# Reading a minibinder interface on a zinc/iron-chelating domain-containing protein

The surface covered by the binder is part helix and part loop. On this target, a zinc/iron-chelating domain-containing protein, the helices present methionine and phenylalanine beside polar side chains, while the loops mix prolines and other hydrophobic residues with glutamines and charged groups. The binding partner is a 75-residue minibinder.

Target sequence: MPRNTQRPWYHEGLRFECTQCGACCSGDPGYVWVEQNEIDAMADAMNLSVDEFESQFVRRVGAQKSLREYPDGDCILLDPQQRTCLVYQARPIQCRTWPFWDSTIETEKAWRETCQECPGAGKGKLYTFDEIEVQRKQKRV

Starting binder sequence: QKPLKLKSSSVREEDGILLLTAELEDGTVVTAKIPAEKLRELLGPVDENYEYMMLLWKNADGSYTARLIVIPKPQ

Predicted structure:
Amino acid sequence: MPRNTQRPWYHEGLRFECTQCGACCSGDPGYVWVEQNEIDAMADAMNLSVDEFESQFVRRVGAQKSLREYPDGDCILLDPQQRTCLVYQARPIQCRTWPFWDSTIETEKAWRETCQECPGAGKGKLYTFDEIEVQRKQKRV
Amino acid sequence: QKPLKLKSSSVREEDGILLLTAELEDGTVVTAKIPAEKLRELLGPVDENYEYMMLLWKNADGSYTARLIVIPKPQ
Repeated sequence: MPRNTQRPWYHEGLRFECTQCGACCSGDPGYVWVEQNEIDAMADAMNLSVDEFESQFVRRVGAQKSLREYPDGDCILLDPQQRTCLVYQARPIQCRTWPFWDSTIETEKAWRETCQECPGAGKGKLYTFDEIEVQRKQKRV
Repeated sequence: QKPLKLKSSSVREEDGILLLTAELEDGTVVTAKIPAEKLRELLGPVDENYEYMMLLWKNADGSYTARLIVIPKPQ
């Protein structure tokens, strides 16, 4: 691939500060893919059995599982009043790596769009290229 | 901090007030009232395809914090 001989456009780093705005949980997430160990951890964080948690918050999509969503697209675990994640400390890896996903940083345009949705994107701590790559490589999003 | 484990809970609406009741595993009963209008203002109309789920936390001062979330019923 021609891109593997060029530095990614974000080679000098990107700024991010989590403001707990709910951006990773709102809009058009499509799917929040979850593995069983992540489901178990979220269930524990809510003091529910795994069966109870899955029944209320998880849907099967083919052979995979995703968190459910409200009709407007918000994640089922986004507190509708506070706009914060009910299981913030046990967030799935997909949510913990926001905003450094393949899809959000593949182009400068994608990043600008992310900054429009997430008030903390483009502000705060400078994440170096290496720090971004550690996050991005944990899960292809 | 994780919510308390509930032995049971109920949500009932009377005269525009949501009456919340939770029983803890140790037998403690916690009650709260929330104007239903406030919830509808935040979430929009809620119909029969939704159910309430109550979450309860104990604060450092011994008081309780209750939150009510509205969840689409599972299929």

Near the binder's N terminus, K2 forms a salt bridge with target D44, and P3 rests against target M46. Binder helix 1 meets target P80 and Q81, while strands 4 and 5 cover hydrophobic target residues including F57 and L86.

All structures and effects here are computed rather than measured, with each effect drawn from a comparison of predicted interfaces. Each candidate is made from the parent, the best design so far, and judged against it.

## The end of strand 5

The first candidate carries P72->W, and predicted affinity increases. Binder P72 lies against target Y70 and I76 and has a backbone hydrogen bond with target R68. The tryptophan instead rests on target Q56 and R68, and its backbone hydrogen-bonds to that of Q56. Elsewhere, binder V70 loses its hydrogen bond to target Y70, and binder I71 leaves target I76.

Tryptophan offers a broad ring and a backbone NH, which proline lacks, and either may account for the gain. The W72 design becomes the parent.

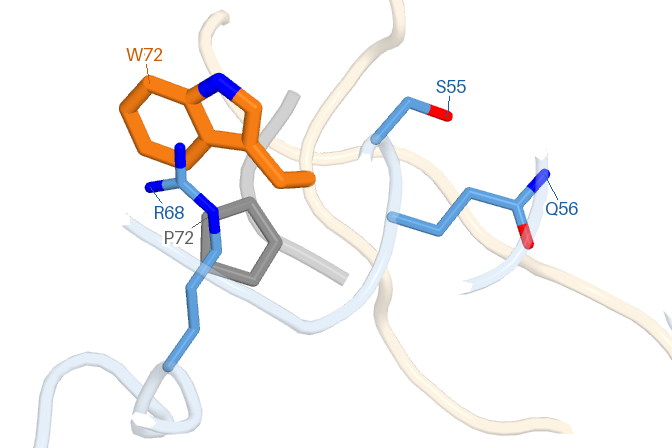
P72->W near target S55, Q56 and R68, with the old binder laid onto the new pose, the old side chain gray, the new one orange and target residues blue. Only one of the repeated predictions is pictured each time, with dashes for its possible hydrogen bonds; some don't hold up in repeat predictions, and the text doesn't count them.

## Helix 1 and the following loop

With L39->I in helix 1, predicted affinity is essentially unchanged. Neither isomer keeps up a contact with the target, which probably explains the indifference. The parent retains L39.

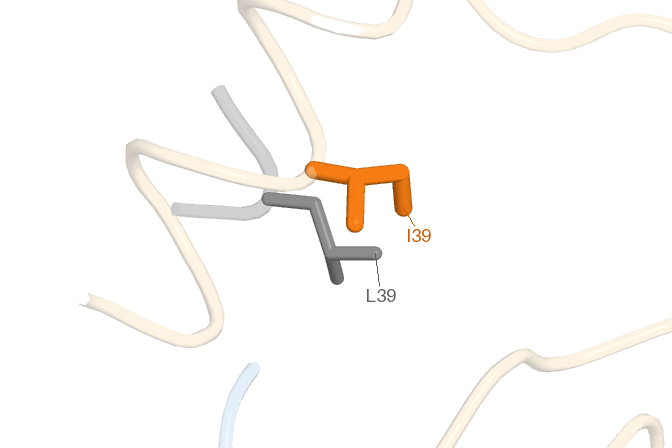
L39->I, with no target residue close enough to draw.

Further along the helix, L42->P is expected to hurt greatly. Binder L42 sits against target P80 and Q81, whereas the proline only grazes target P71. Binder M53 gains contact with target Q56 and binder R67 bonds to target Q81, but the backbone bond between binder W72 and target Q56 disappears. Proline has less reach than leucine and cannot donate a helical hydrogen bond, so both lost packing and a disturbed helix are plausible causes.

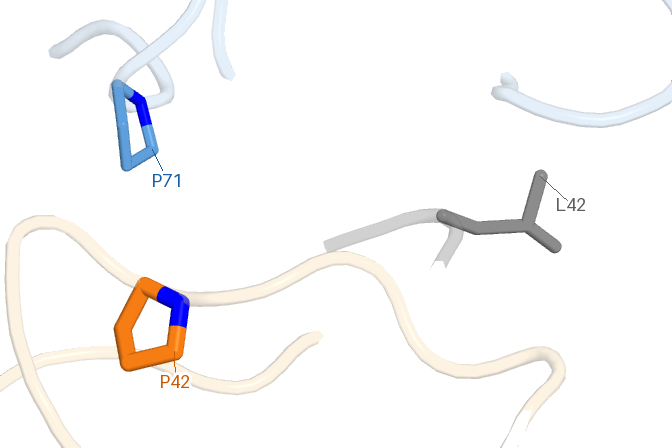
L42->P beside target P71, with the old binder overlaid on the new pose.

The neighbouring edit, L43->D, makes the design far less likely to bind, by the model. Binder L43 covers target Y70 and P80, while aspartate finds no lasting partner. The binder shifts, separating its L42 from target Q81 and its I71 from target F57, and its W72 loses the backbone bond. A likely reason is that a carboxylate is costly to strip of water against nonpolar rings.

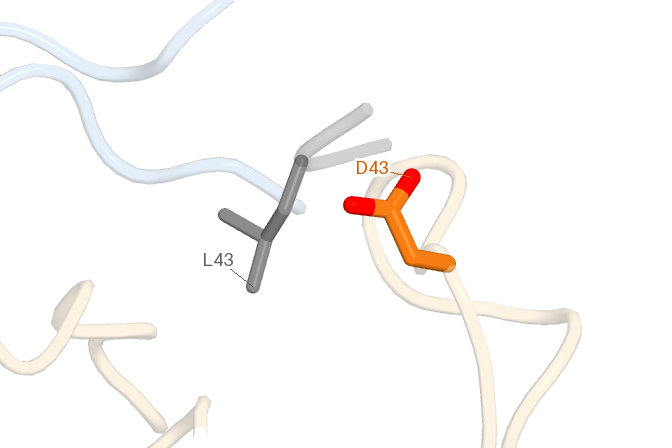
L43->D, with the old binder overlaid on the new pose and no target residue within drawing range.

In the loop after the helix, V46->T sharply decreases predicted affinity. Binder V46 only brushes target P71, and threonine holds no steady contact. Binder L43 leaves target P80 and binder W72 trades target Q56 for P71, although binder M53 and V70 gain contacts. Replacing a methyl with a hydroxyl is a small change, and the local contacts do not explain so large an effect.

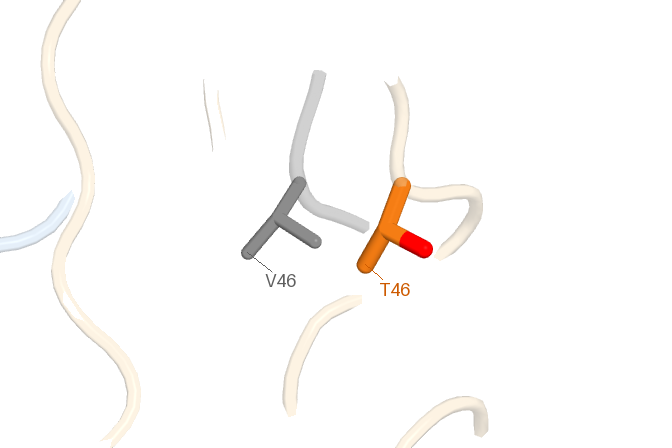
V46->T, with the old binder overlaid on the new pose and no target residue near enough to show.

## The face of strands 4 and 5

On strand 5, I69->M is expected to hurt. Both side chains touch target F57 and L86, so the partners alone give no explanation. The branched, more rigid isoleucine may simply fit this surface better than flexible methionine.

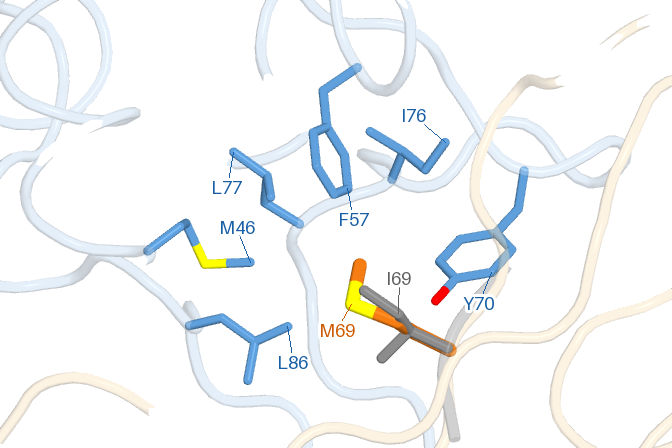
I69->M among target M46, F57, Y70, I76, L77 and L86.

For M53->F on strand 4, the decrease in predicted affinity is large. Binder M53 touches target L48, and phenylalanine extends this to target Q56 and F57. Binder W72, however, loses its backbone bond to target Q56 and its packing on Q56 and R68, taking up a backbone bond with R68 and contact with target P71 instead. The new ring may displace a more valuable arrangement around target Q56, so added local contact need not improve the whole interface.

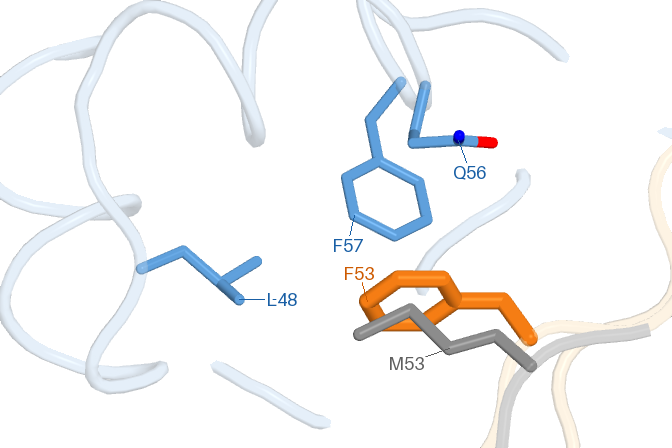
M53->F with target L48, Q56 and F57.

The candidate with Y50->L, also on strand 4, is less likely to bind, by the model. Binder Y50 lies against target P71 and hydrogen-bonds to the backbone of target E69. Leucine preserves the proline contact but has no hydroxyl, which suggests that the hydrogen bond contributes.

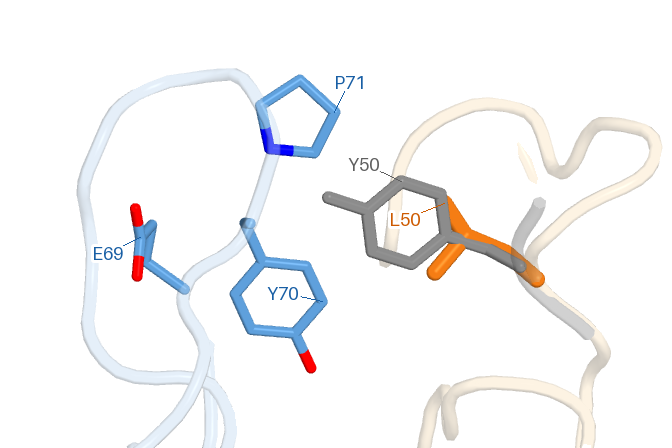
Y50->L beside target E69, Y70 and P71.

Back on strand 5, I69->V decreases predicted affinity. Valine keeps the branching of isoleucine but is a carbon shorter, and it reaches target L86 without reaching F57. Together with the methionine result, this suggests that both length and shape matter here.

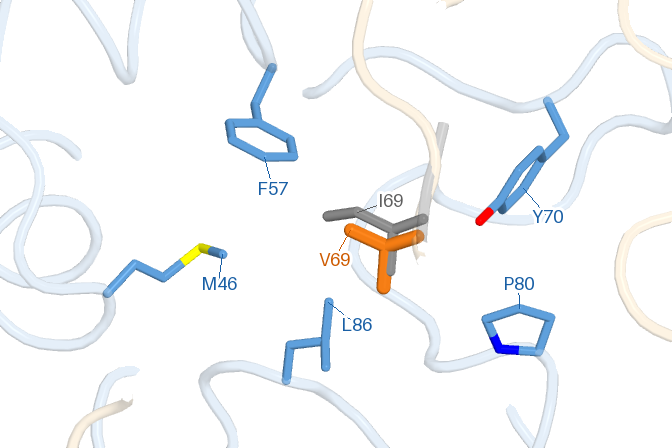
I69->V among target M46, F57, Y70, P80 and L86.

Y50->R is expected to hurt severely. Arginine keeps neither the tyrosine's bond to target E69 nor its contact with target P71. Binder L42, L43 and I71 also lose their hold on target Q81, P80 and F57, respectively, and binder K38 comes near the like-charged target R83. Leucine, which stays on target P71, costs less, so nonpolar contact with that ring appears to matter alongside the hydrogen bond.

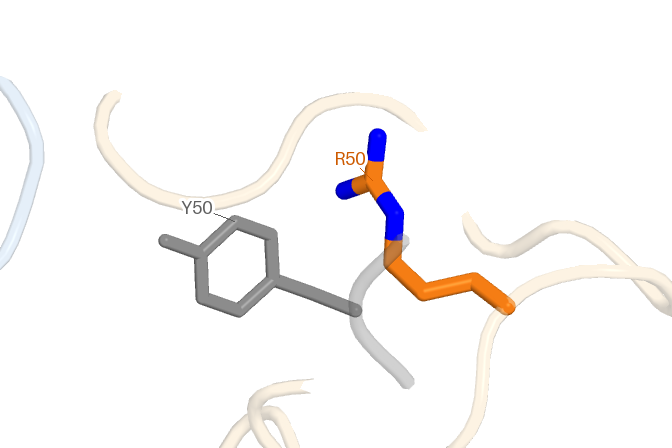
Y50->R, with the old binder overlaid on the new pose and no target residue close enough to appear.

M53->L leaves the design much less likely to bind, by the model. Methionine touches target L48, but the leucine variant cannot be placed reliably, so its contacts offer no explanation. Since phenylalanine also fares badly, the position may need a slender, flexible chain as well as hydrophobicity.

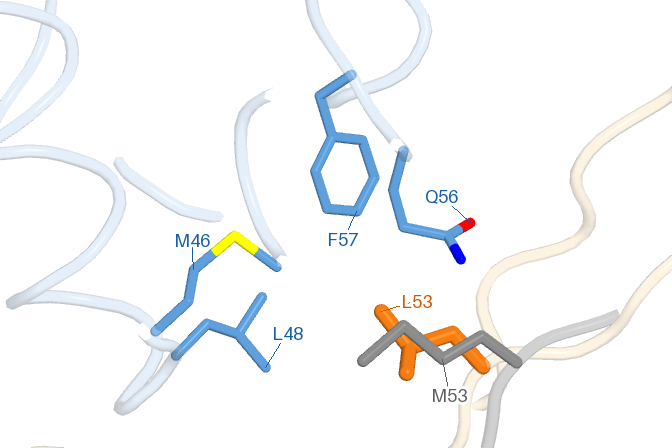
M53->L with target M46, L48, Q56 and F57.

## The N-terminal loop

The edit P3->A brings a steep decrease in predicted affinity. Alanine retains the proline's contact with target M46 and backbone bond with target N47, and adds a backbone bond to target A45. Yet binder W72 loses its bond to target Q56 and its packing on Q56 and R68. Proline's rigidity may help seat the binder, although the local contacts do not account for the loss. The parent still carries P72->W alone.

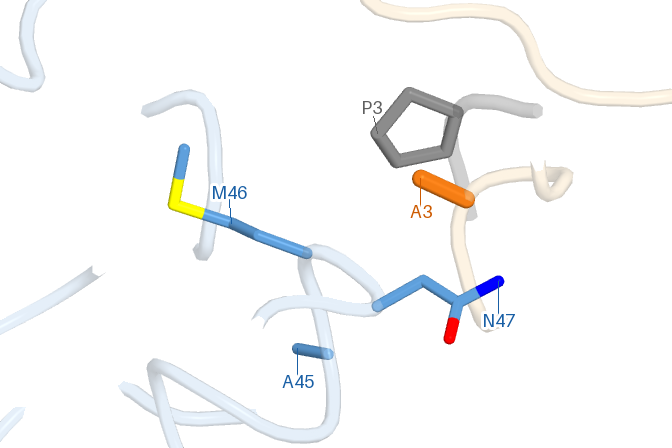
P3->A next to target A45, M46 and N47.

## Where strand 5 and helix 1 meet the target's loops

On strand 5, R67->K is expected to help. Binder R67 forms a salt bridge with target D79 and lies against D79 and Q82. Lysine keeps the bridge and the D79 packing, hydrogen-bonds to target Q82 and touches target L86. Its narrower tip plausibly serves the polar partners while letting its hydrocarbon stem settle on the leucine. This candidate, with K67 and W72, becomes the parent.

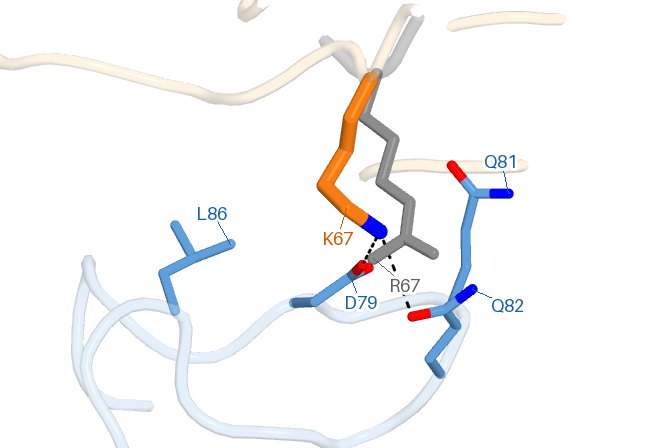
R67->K with target D79, Q81, Q82 and L86.

Applied to this parent, L42->P again decreases predicted affinity greatly. The leucine's contact with target Q81 vanishes, and proline finds no stable replacement. The binder moves: its M53 gains packing, but its L43 leaves target P80 and its Y50 leaves target E69 and P71. A similar result in both parents supports the view that proline is unsuited to this helical position.

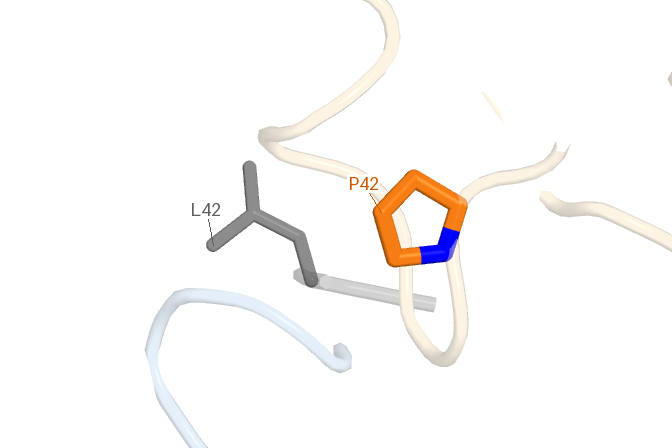
L42->P, with the old binder laid onto the new pose and no target residue within drawing distance.

With V70->P in strand 5, the design is far less likely to bind, by the model. Both residues touch target Y70, so the differences lie elsewhere. Binder Y50 and W72 lose their hydrogen bonds to the target backbone and binder K67 leaves target L86, while binder M53 gains target L48 and F57. Proline restricts backbone angles and may distort the strand that positions K67 and W72.

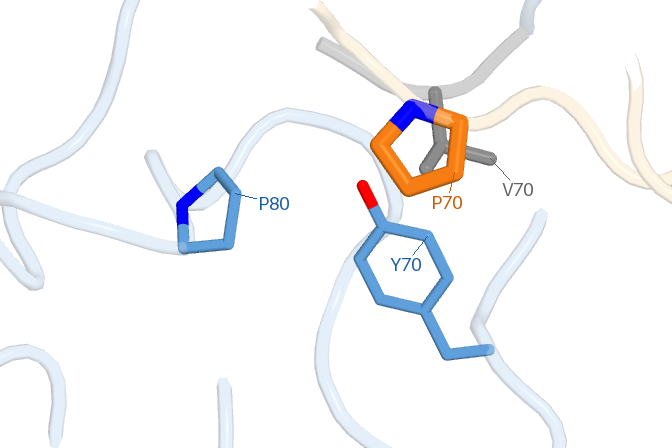
V70->P near target Y70 and P80.

K67->H is expected to hurt. Histidine hydrogen-bonds to target Q81 and Q82, but gives up the lysine's salt bridge with target D79 and contact with target L86. New packing of binder L43 on target Y70 and binder L55 on target L86 apparently does not compensate. Being shorter and mostly uncharged at neutral pH, histidine is probably a poorer partner for the aspartate.

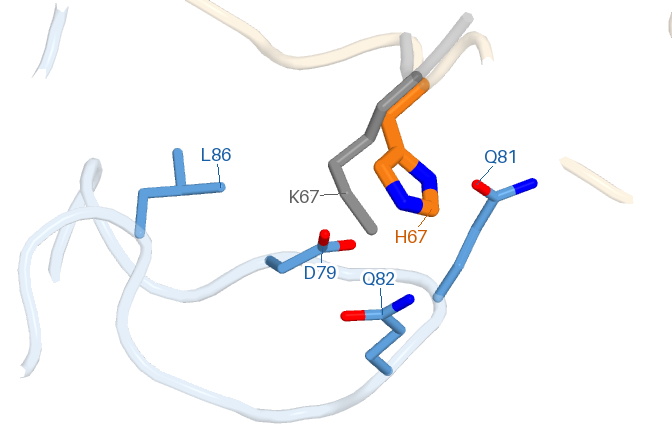
K67->H with target D79, Q81, Q82 and L86.

In helix 1, L42->R produces a large decrease in predicted affinity. Where leucine rests on target Q81, arginine forms a salt bridge with target D74 and touches target P80. The pose changes, with binder L43 moving from target P80 to Y70 and binder Y50 losing target E69 and P71. The new charge pair seems to come at the expense of the wider fit.

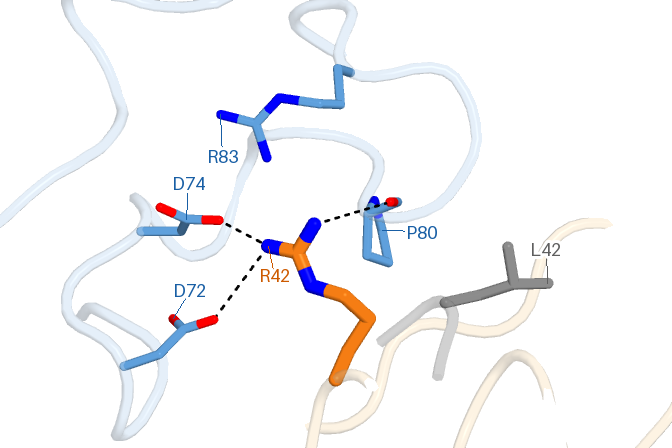
L42->R with target D72, D74, P80 and R83, the old binder overlaid on the new pose.

## The interface as a whole

The best design is P72->W + R67->K, and its predicted affinity is far higher than that of the start. Its interface is modelled with confidence, and each edit improves the prediction in its own step.

Final binder sequence: QKPLKLKSSSVREEDGILLLTAELEDGTVVTAKIPAEKLRELLGPVDENYEYMMLLWKNADGSYTAKLIVIWKPQ

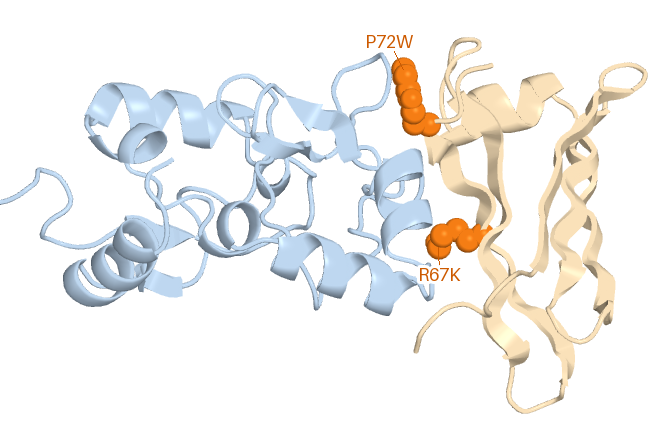
The whole final complex, with the target pale blue, the binder pale orange and the changed side chains, K67 and W72, as orange spheres.

The predictions favor an interface built around binder strand 5. At position 72 they favor tryptophan, lying on target Q56 and R68 with a backbone bond to Q56. Position 67 suits a positive charge facing target D79, with lysine preferred to arginine or histidine. Position 69 suits isoleucine, which spans target F57 and L86. Binder V70 and I71 continue this surface across target Y70, Q56 and F57.

Around that strand, the predictions favor binder leucines at 42 and 43 against target Q81 and P80, and tyrosine at 50 to cover target P71 and bond to the backbone of target E69. They also favor keeping binder P3, V46 and M53, even though M53 has no steady contact in the final complex. Binder K2 pairs with target D44 and binder L55 touches target M46, but these positions, like binder I71, are untested.

The changes to avoid, by the model, are proline at binder positions 42 and 70, and charged replacements for binder L42, L43 or Y50. Even conservative swaps at binder positions 46, 53 and 69 are expected to hurt. Overall, the predictions favor a new contact when it leaves the helix packing and the hydrogen bonds of binder Y50 and W72 in place.